# Minibinder interface with the damage-inducible protein DinB from Chloroflexota

Target sequence: MNASAIQTLFDYHYAMYDRIWESAQTLSAEQFVAKGDYSLRSVRNQLLHVIEVDNRWLARLQYLPLPDLLEENVFPDQATLRPTWDAIRSDVLAYTRDLPDGDLAEIVELDFPQRGGKQSSLRWQILLHVVNHGTDHRAQILARLHELGAPTLEQDLILHLWAATPSVPPTSQGEASLDRLCWQVED

Starting binder: SLSSPSRAARKRQKRWKKQIKVQKLLFQLKNTGDGGEQEDIKKQIQALLDDDDDNSAAMAVVAANQ

Predicted starting complex, target first:
Amino acid sequence: MNASAIQTLFDYHYAMYDRIWESAQTLSAEQFVAKGDYSLRSVRNQLLHVIEVDNRWLARLQYLPLPDLLEENVFPDQATLRPTWDAIRSDVLAYTRDLPDGDLAEIVELDFPQRGGKQSSLRWQILLHVVNHGTDHRAQILARLHELGAPTLEQDLILHLWAATPSVPPTSQGEASLDRLCWQVED
Amino acid sequence: SLSSPSRAARKRQKRWKKQIKVQKLLFQLKNTGDGGEQEDIKKQIQALLDDDDDNSAAMAVVAANQ
């Protein structure tokens, strides 16, 4: 695992959440905060959960005290939550951009009193968990958005990677696969 | 040896605490009808924004609540 790979995964993580935000912007404020059937979290609560977890992991990675939990009622609509989302996104991306390769294998000491107390993980393993956790919740948010009738956008990692990698120009003899160029429609 | 936060990490957390404090004050402002209380809350927000720190995130919160 190297810093470039971690940066790529975090660019994907927040780029796909930008697409979630496009879909969430189509909702009324009432739909945004409405819980689903059978105690499913609202779109607002899922987005708040994801960004709060990202922020708390960032604090652990930086040896800072954990920030206080966020109160959902402070965020009654998309406009009130988006600046908080953007600030944490920016801080996490700056952290990954500045991360040296040599730091990725460092052991980070963790304290989880409700999960067996003291733990440790490699820095890159924690970063991988943040992306994986975000992917799990993104799937749950997509399901809720679909229930609410919001349009949804493509989420596949491999399509993001093909669009982010400089394409090999097609050669004159049909040599290069044009399929990769066609996938850039996701702009 | 003990791991400690960098200067940049400490600045980030200070900025975050201010942003959340502003967000909570704006929520309280919308939920009070008393003019004296509203003015006190506005003064608290202004005091948080008048320092030398990077206030771009806190100012984005204010703009989003207008």

All structures and binding effects described here were computed, and none is an experimental result.

## The N-terminal loop

The binder with P5→T was predicted to be a far weaker hit than its parent, the best design so far and here the starting sequence. In the binder's N-terminal loop, P5 had rested against target Y63 and L64. With threonine, the complex could not be modelled reliably. Proline restricts the backbone and offers a nonpolar ring, and either property may have mattered.

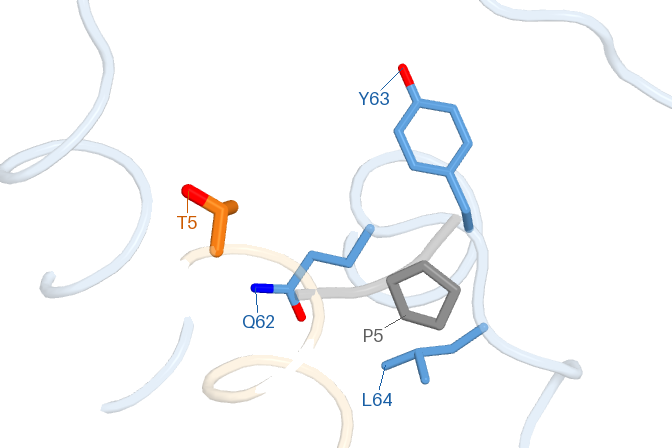
P5→T near target Q62, Y63 and L64, with the variant laid onto the earlier design's pose, the old side chain gray, the new one orange and target residues blue. The close-ups each come from a single predicted structure, whose polar contacts are dashed; some don't hold up in repeat predictions, and the text doesn't count them.

Here P5→R lowered predicted binding. Instead of meeting target Y63 and L64, the arginine lay against target D98 and P100 and formed a salt bridge with D103. This suggested a different placement on the target, in which the new charge pair did not make up for the proline's contacts. P5 stayed.

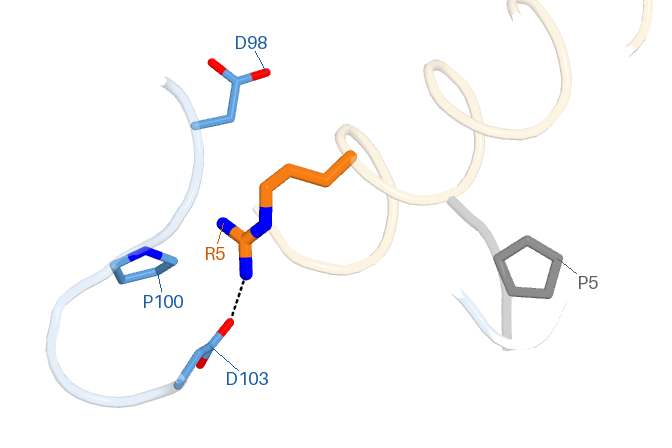
P5→R with target D98, P100 and D103, the old binder laid onto the new pose.

## Helices 1 and 3 along the target's P83–D91 stretch

Introduced into the parent, A57→L produced a predicted loss in binding. The alanine, in binder helix 3, had made no lasting contact, whereas leucine reached target P83 and A87. However, binder A64 lost its hold on target P83, and binder Q19 shifted its hydrogen bond from the P83 backbone to target T84. The branched side chain may have unsettled its neighbours, and it was not kept.

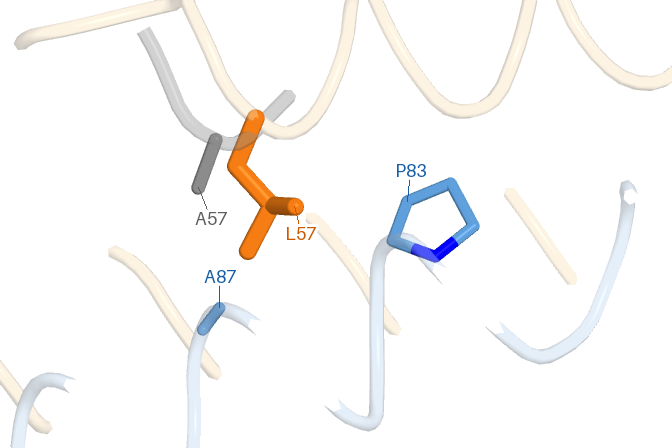
A57→L with target P83 and A87.

In the W16→F mutant, modelled binding was enhanced. The tryptophan, in binder helix 1, had touched target L70, T84 and I88. Phenylalanine kept T84 and I88 and gave up L70, so the gain did not come from added contacts. The smaller ring may have fitted this largely nonpolar patch more easily. This variant became the parent.

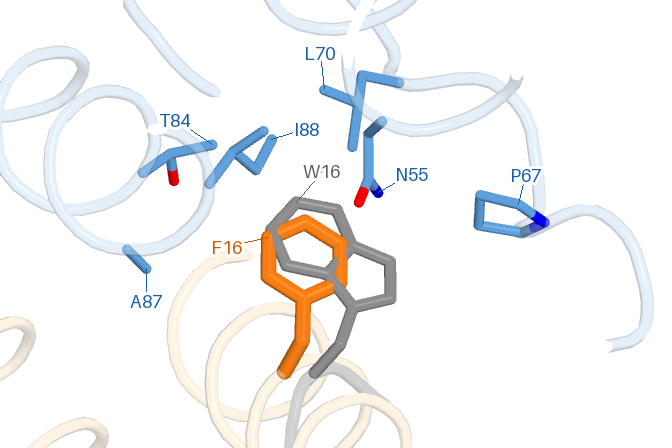
W16→F among target N55, P67, L70, T84, A87 and I88.

## Helix 1 from target Q62 to V74

The binder with A9→F, Q13→S and Q19→F was a far weaker predicted hit than the parent. Along binder helix 1, A9 had sat against target Q62, Q13 had lain along target L64 and hydrogen-bonded to the P65 backbone, and Q19 had bonded to the target P83 backbone. The variant had no dependable bound arrangement. Serine may have been too short to reach, or the new rings too bulky, but the effects could not be separated. All three were dropped.

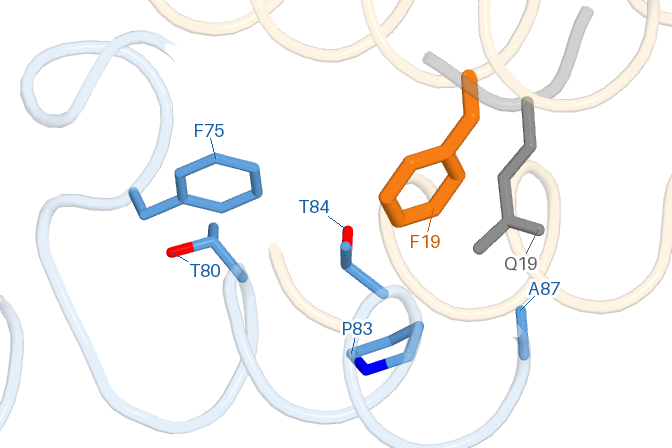
Q19→F near target F75, T80, P83, T84 and A87.

Together, A9→M and F27→V sharply lowered predicted binding and were also dropped. Binder A9 had touched target Q62, while F27, farther along helix 1, had covered target N73 and V74. Again the binder's placement was uncertain. Both variants that enlarged A9 fared badly, which hinted at limited room there, although the loss of the ring at 27 could equally have explained this result.

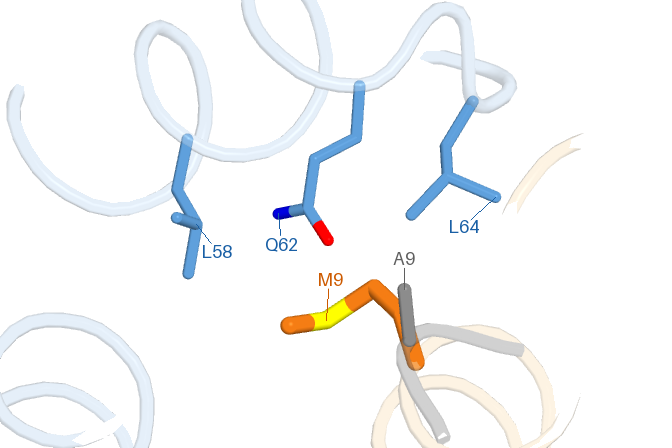
A9→M near target L58, Q62 and L64.

Introduced alone, Q23→L produced a large loss in computed binding. Binder Q23 had leaned on target V74 and F75 and hydrogen-bonded to the V74 backbone. Leucine kept the nonpolar contacts but could not form that bond, and neighbouring binder K24 lost touch with V74. The site looked hydrophobic, yet it apparently needed a polar tip to pair with the backbone. Q23 was retained.

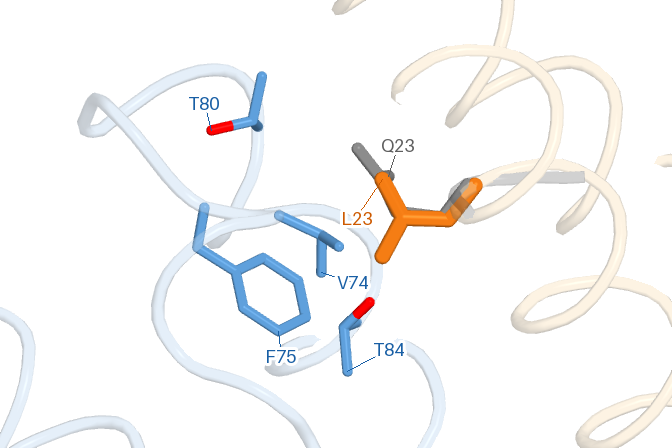
Q23→L with target V74, F75, T80 and T84.

## Binder side chains facing target I88, A87 and V74

In the mutant carrying F16→Y and A57→F, predicted binding was enhanced. Binder Y16 stayed against target I88 but no longer touched T84, and its hydroxyl formed no evident bond. F57 brought helix 3 onto target A87 and S90, where alanine had made no steady contact. Binder R12 also reached target A94, while K24 let go of V74. A flat ring may have suited the surface around the small A87 better than leucine had, though neither mutation could be credited alone. Both were carried forward.

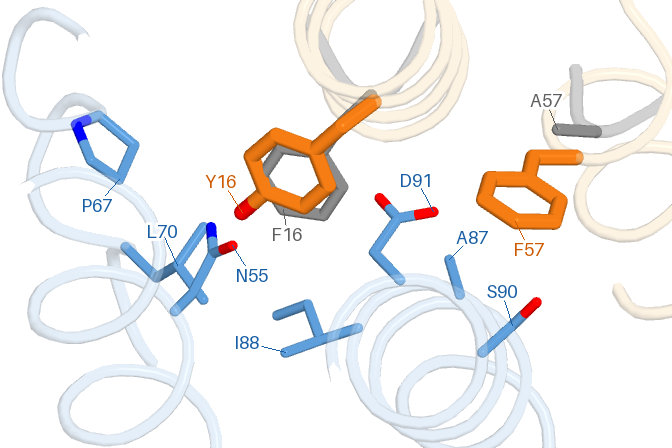
F16→Y and A57→F among target N55, P67, L70, A87, I88, S90 and D91.

The binder with Q19→G, F27→Y and K42→R was a stronger predicted hit and became the parent. Glycine gave up the hydrogen bond from binder Q19 to the target P83 backbone. Y27 covered target N73 and V74 as phenylalanine had, and position 42, in binder helix 2, had no steady contact before or after. Elsewhere, binder F57 gained target P83 and T84, and the bond from binder Q23 to the V74 backbone, absent in the preceding parent, returned. Removing the side chain at 19 may have made room for F57, but no variant tested this separately.

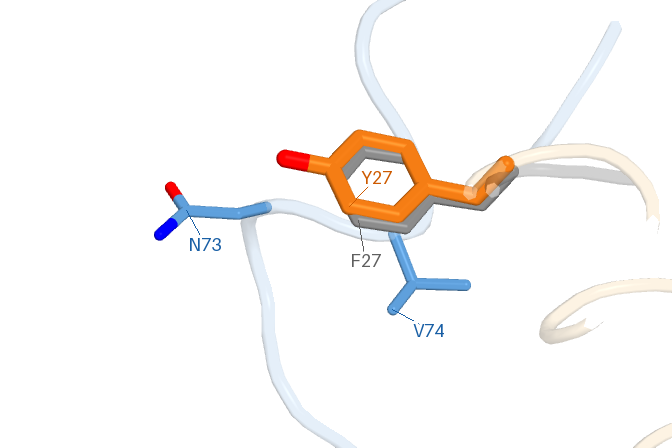
F27→Y with target N73 and V74.

## Contacts around target Y63, D91, P83 and V74

Here S3→F and R15→L kept predicted binding about level, and the parent was unchanged. In the binder's loop, F3 touched target Y63 just as serine had. In helix 1, L15 gave up the salt bridge that R15 had made with target D91, while binder I20 picked up target T84. Either the salt bridge contributed little or the other changes offset its loss.

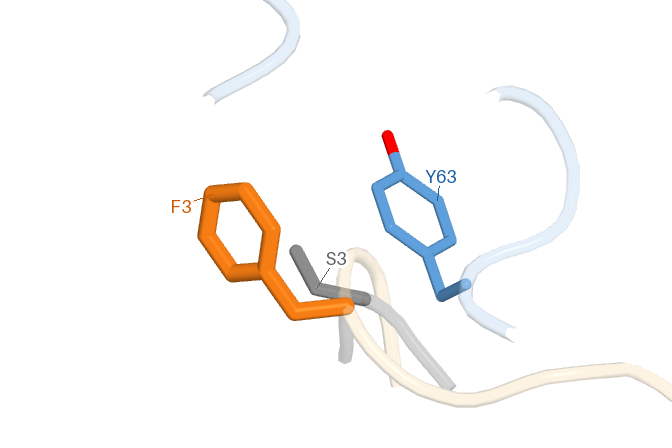
S3→F with target Y63.

Introduced into the parent, K24→F and V61→L produced a modelled loss in binding. Binder F24 met target V74, as the lysine had. In helix 3, V61 had only grazed target P83. Leucine made fuller contact, but binder A64 lost its own contact with P83. The same exchange had accompanied A57→L, so leucine may again have displaced the helix, although F24 could also have contributed. Neither was kept.

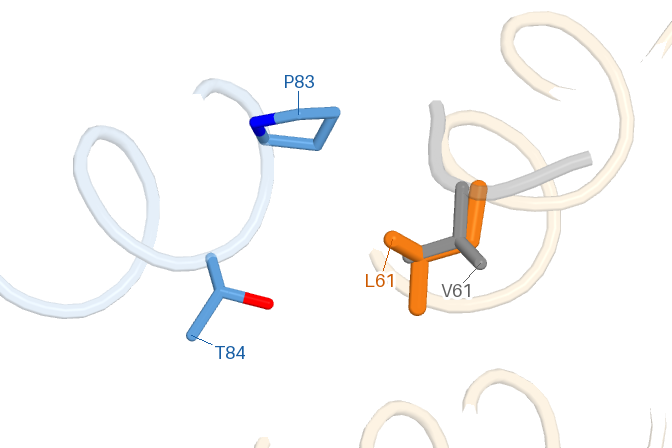
V61→L with target P83 and T84.

In the mutant with R15→E and Q23→R, predicted binding was greatly diminished, and no trustworthy complex emerged. Binder R15 had paired with target D91, so glutamate would have set like charges side by side. Arginine at 23 put a longer, charged side chain where glutamine had fitted against target V74 and F75 and bonded to the backbone. Either change could have been responsible, and both were discarded.

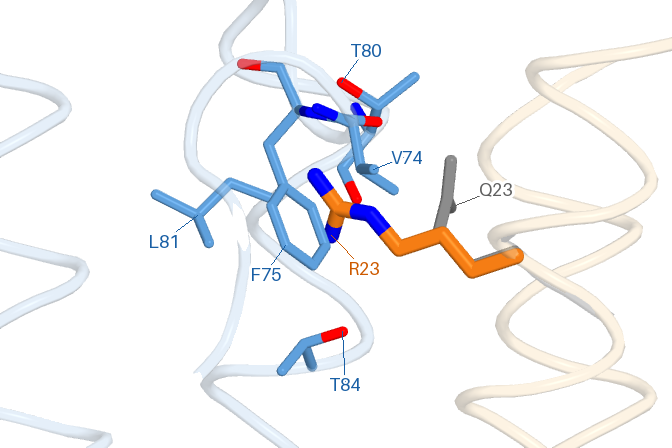
Q23→R near target V74, F75, T80, L81 and T84, with the variant laid onto the earlier design's pose.

## Polar side chains near target T84, N55 and Y63

The binder with F57→H was predicted to be a hit comparable to the parent. Binder F57 had spanned target P83, T84 and A87. Histidine lost P83, kept the other contacts and hydrogen-bonded to T84, which binder I20 now touched too. A smaller, polar ring thus seemed to serve about as well, perhaps by trading surface for a hydrogen bond. The parent kept F57.

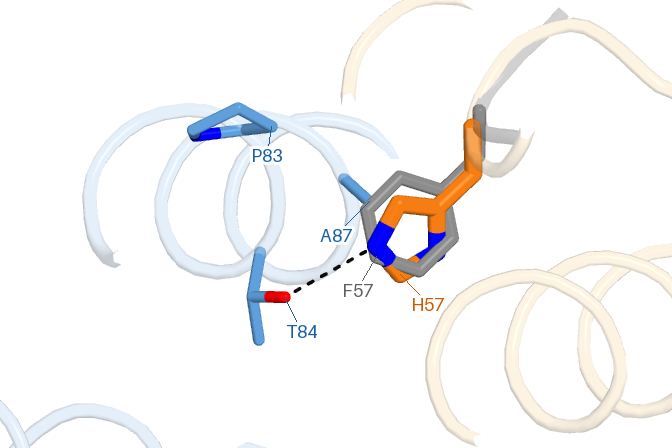
F57→H with target P83, T84 and A87.

Here S3→V, Y16→Q and Q23→L lowered predicted binding and were not adopted. Binder V3 still touched target Y63. Q16 exchanged the ring's contact with target I88 for hydrogen bonds to target N55 and D91, and L23 again kept V74 and F75 without the backbone bond. Since Q23→L had been costly by itself in an earlier parent, the loss could not be pinned on position 16.

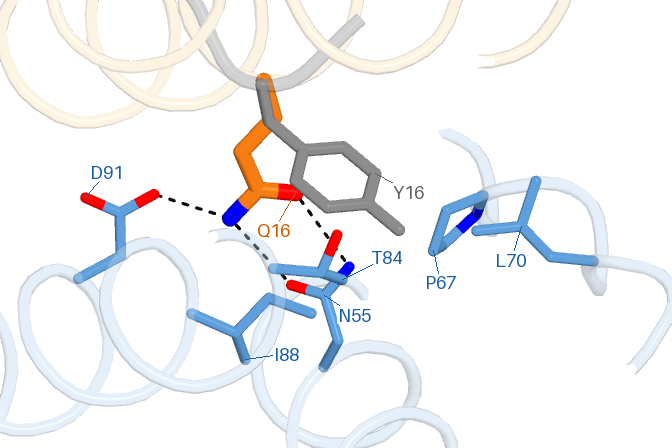
Y16→Q among target N55, P67, L70, T84, I88 and D91.

Introduced together, R15→H and F57→Q produced a loss in computed binding, leaving the parent in place. Binder H15 made no lasting contact, so the salt bridge to target D91 was gone. Q57 touched target A87 and hydrogen-bonded to the P83 backbone, but no longer covered T84. An earlier variant had tolerated losing the salt bridge, which made the missing ring at 57 the likelier cause, though this was not isolated.

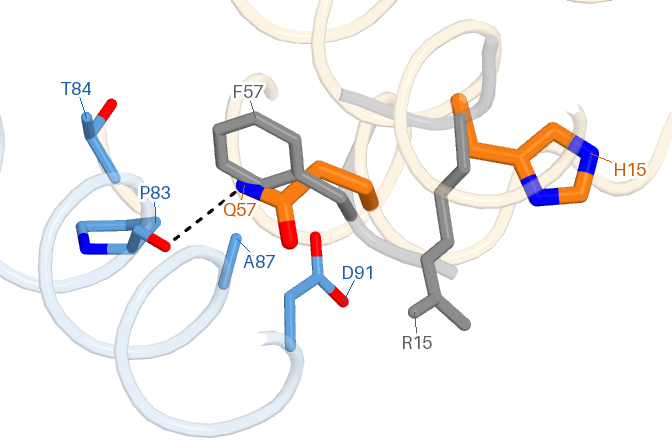
F57→Q and R15→H with target P83, T84, A87 and D91.

In the S3→T mutant, predicted binding was preserved. Threonine touched target Y63, as serine, phenylalanine and valine all had, so this contact appeared to depend little on the binder's side chain. S3 was left in place.

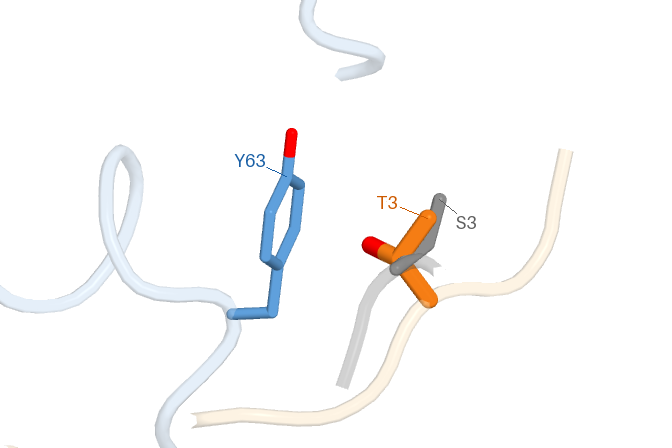
S3→T with target Y63.

## The interface as a whole

The best design was the variant that introduced Q19→G, F27→Y and K42→R, which also carried Y16 and F57. It was predicted to bind far better than the starting binder, with a confidently modelled interface.

Final binder: SLSSPSRAARKRQKRYKKGIKVQKLLYQLKNTGDGGEQEDIRKQIQALLDDDDDNSFAMAVVAANQ

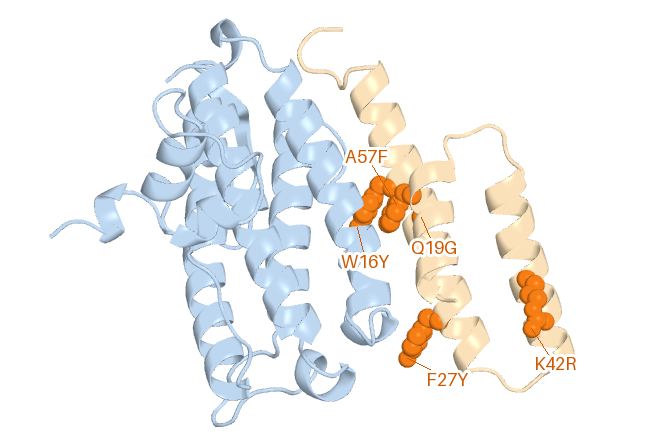
The whole final complex, with the target pale blue, the binder pale orange and side chains that differ from the start as orange spheres.

The predictions favored a binder whose helix 1 ran from target Q62 to V74, flanked by the N-terminal loop on target Y63 and L64 and by helix 3 on target P83, T84 and A87. The clearest preferences, each from single mutations, were for proline at binder position 5, glutamine at 23 to pair with the target V74 backbone, and a ring smaller than tryptophan at 16, against target I88.

At binder position 57 they favored a flat ring, either phenylalanine or histidine. With less certainty, they supported an aromatic residue at 27 over target N73 and V74, alanine at 9, glutamine at 13 for the target P65 backbone, and glycine at 19. Binder R12, which hydrogen-bonded to target Q62, and I20, against target L70, were also part of the interface but were never varied. Position 3 was permissive, and the salt bridge from binder R15 to target D91 may have been dispensable.

The predictions argued against replacing binder P5 or Q23 and, more tentatively, against bulk at 9, an acidic residue facing target D91, and leucine at 57 or 61, where new contact with target P83 came at the expense of binder A64.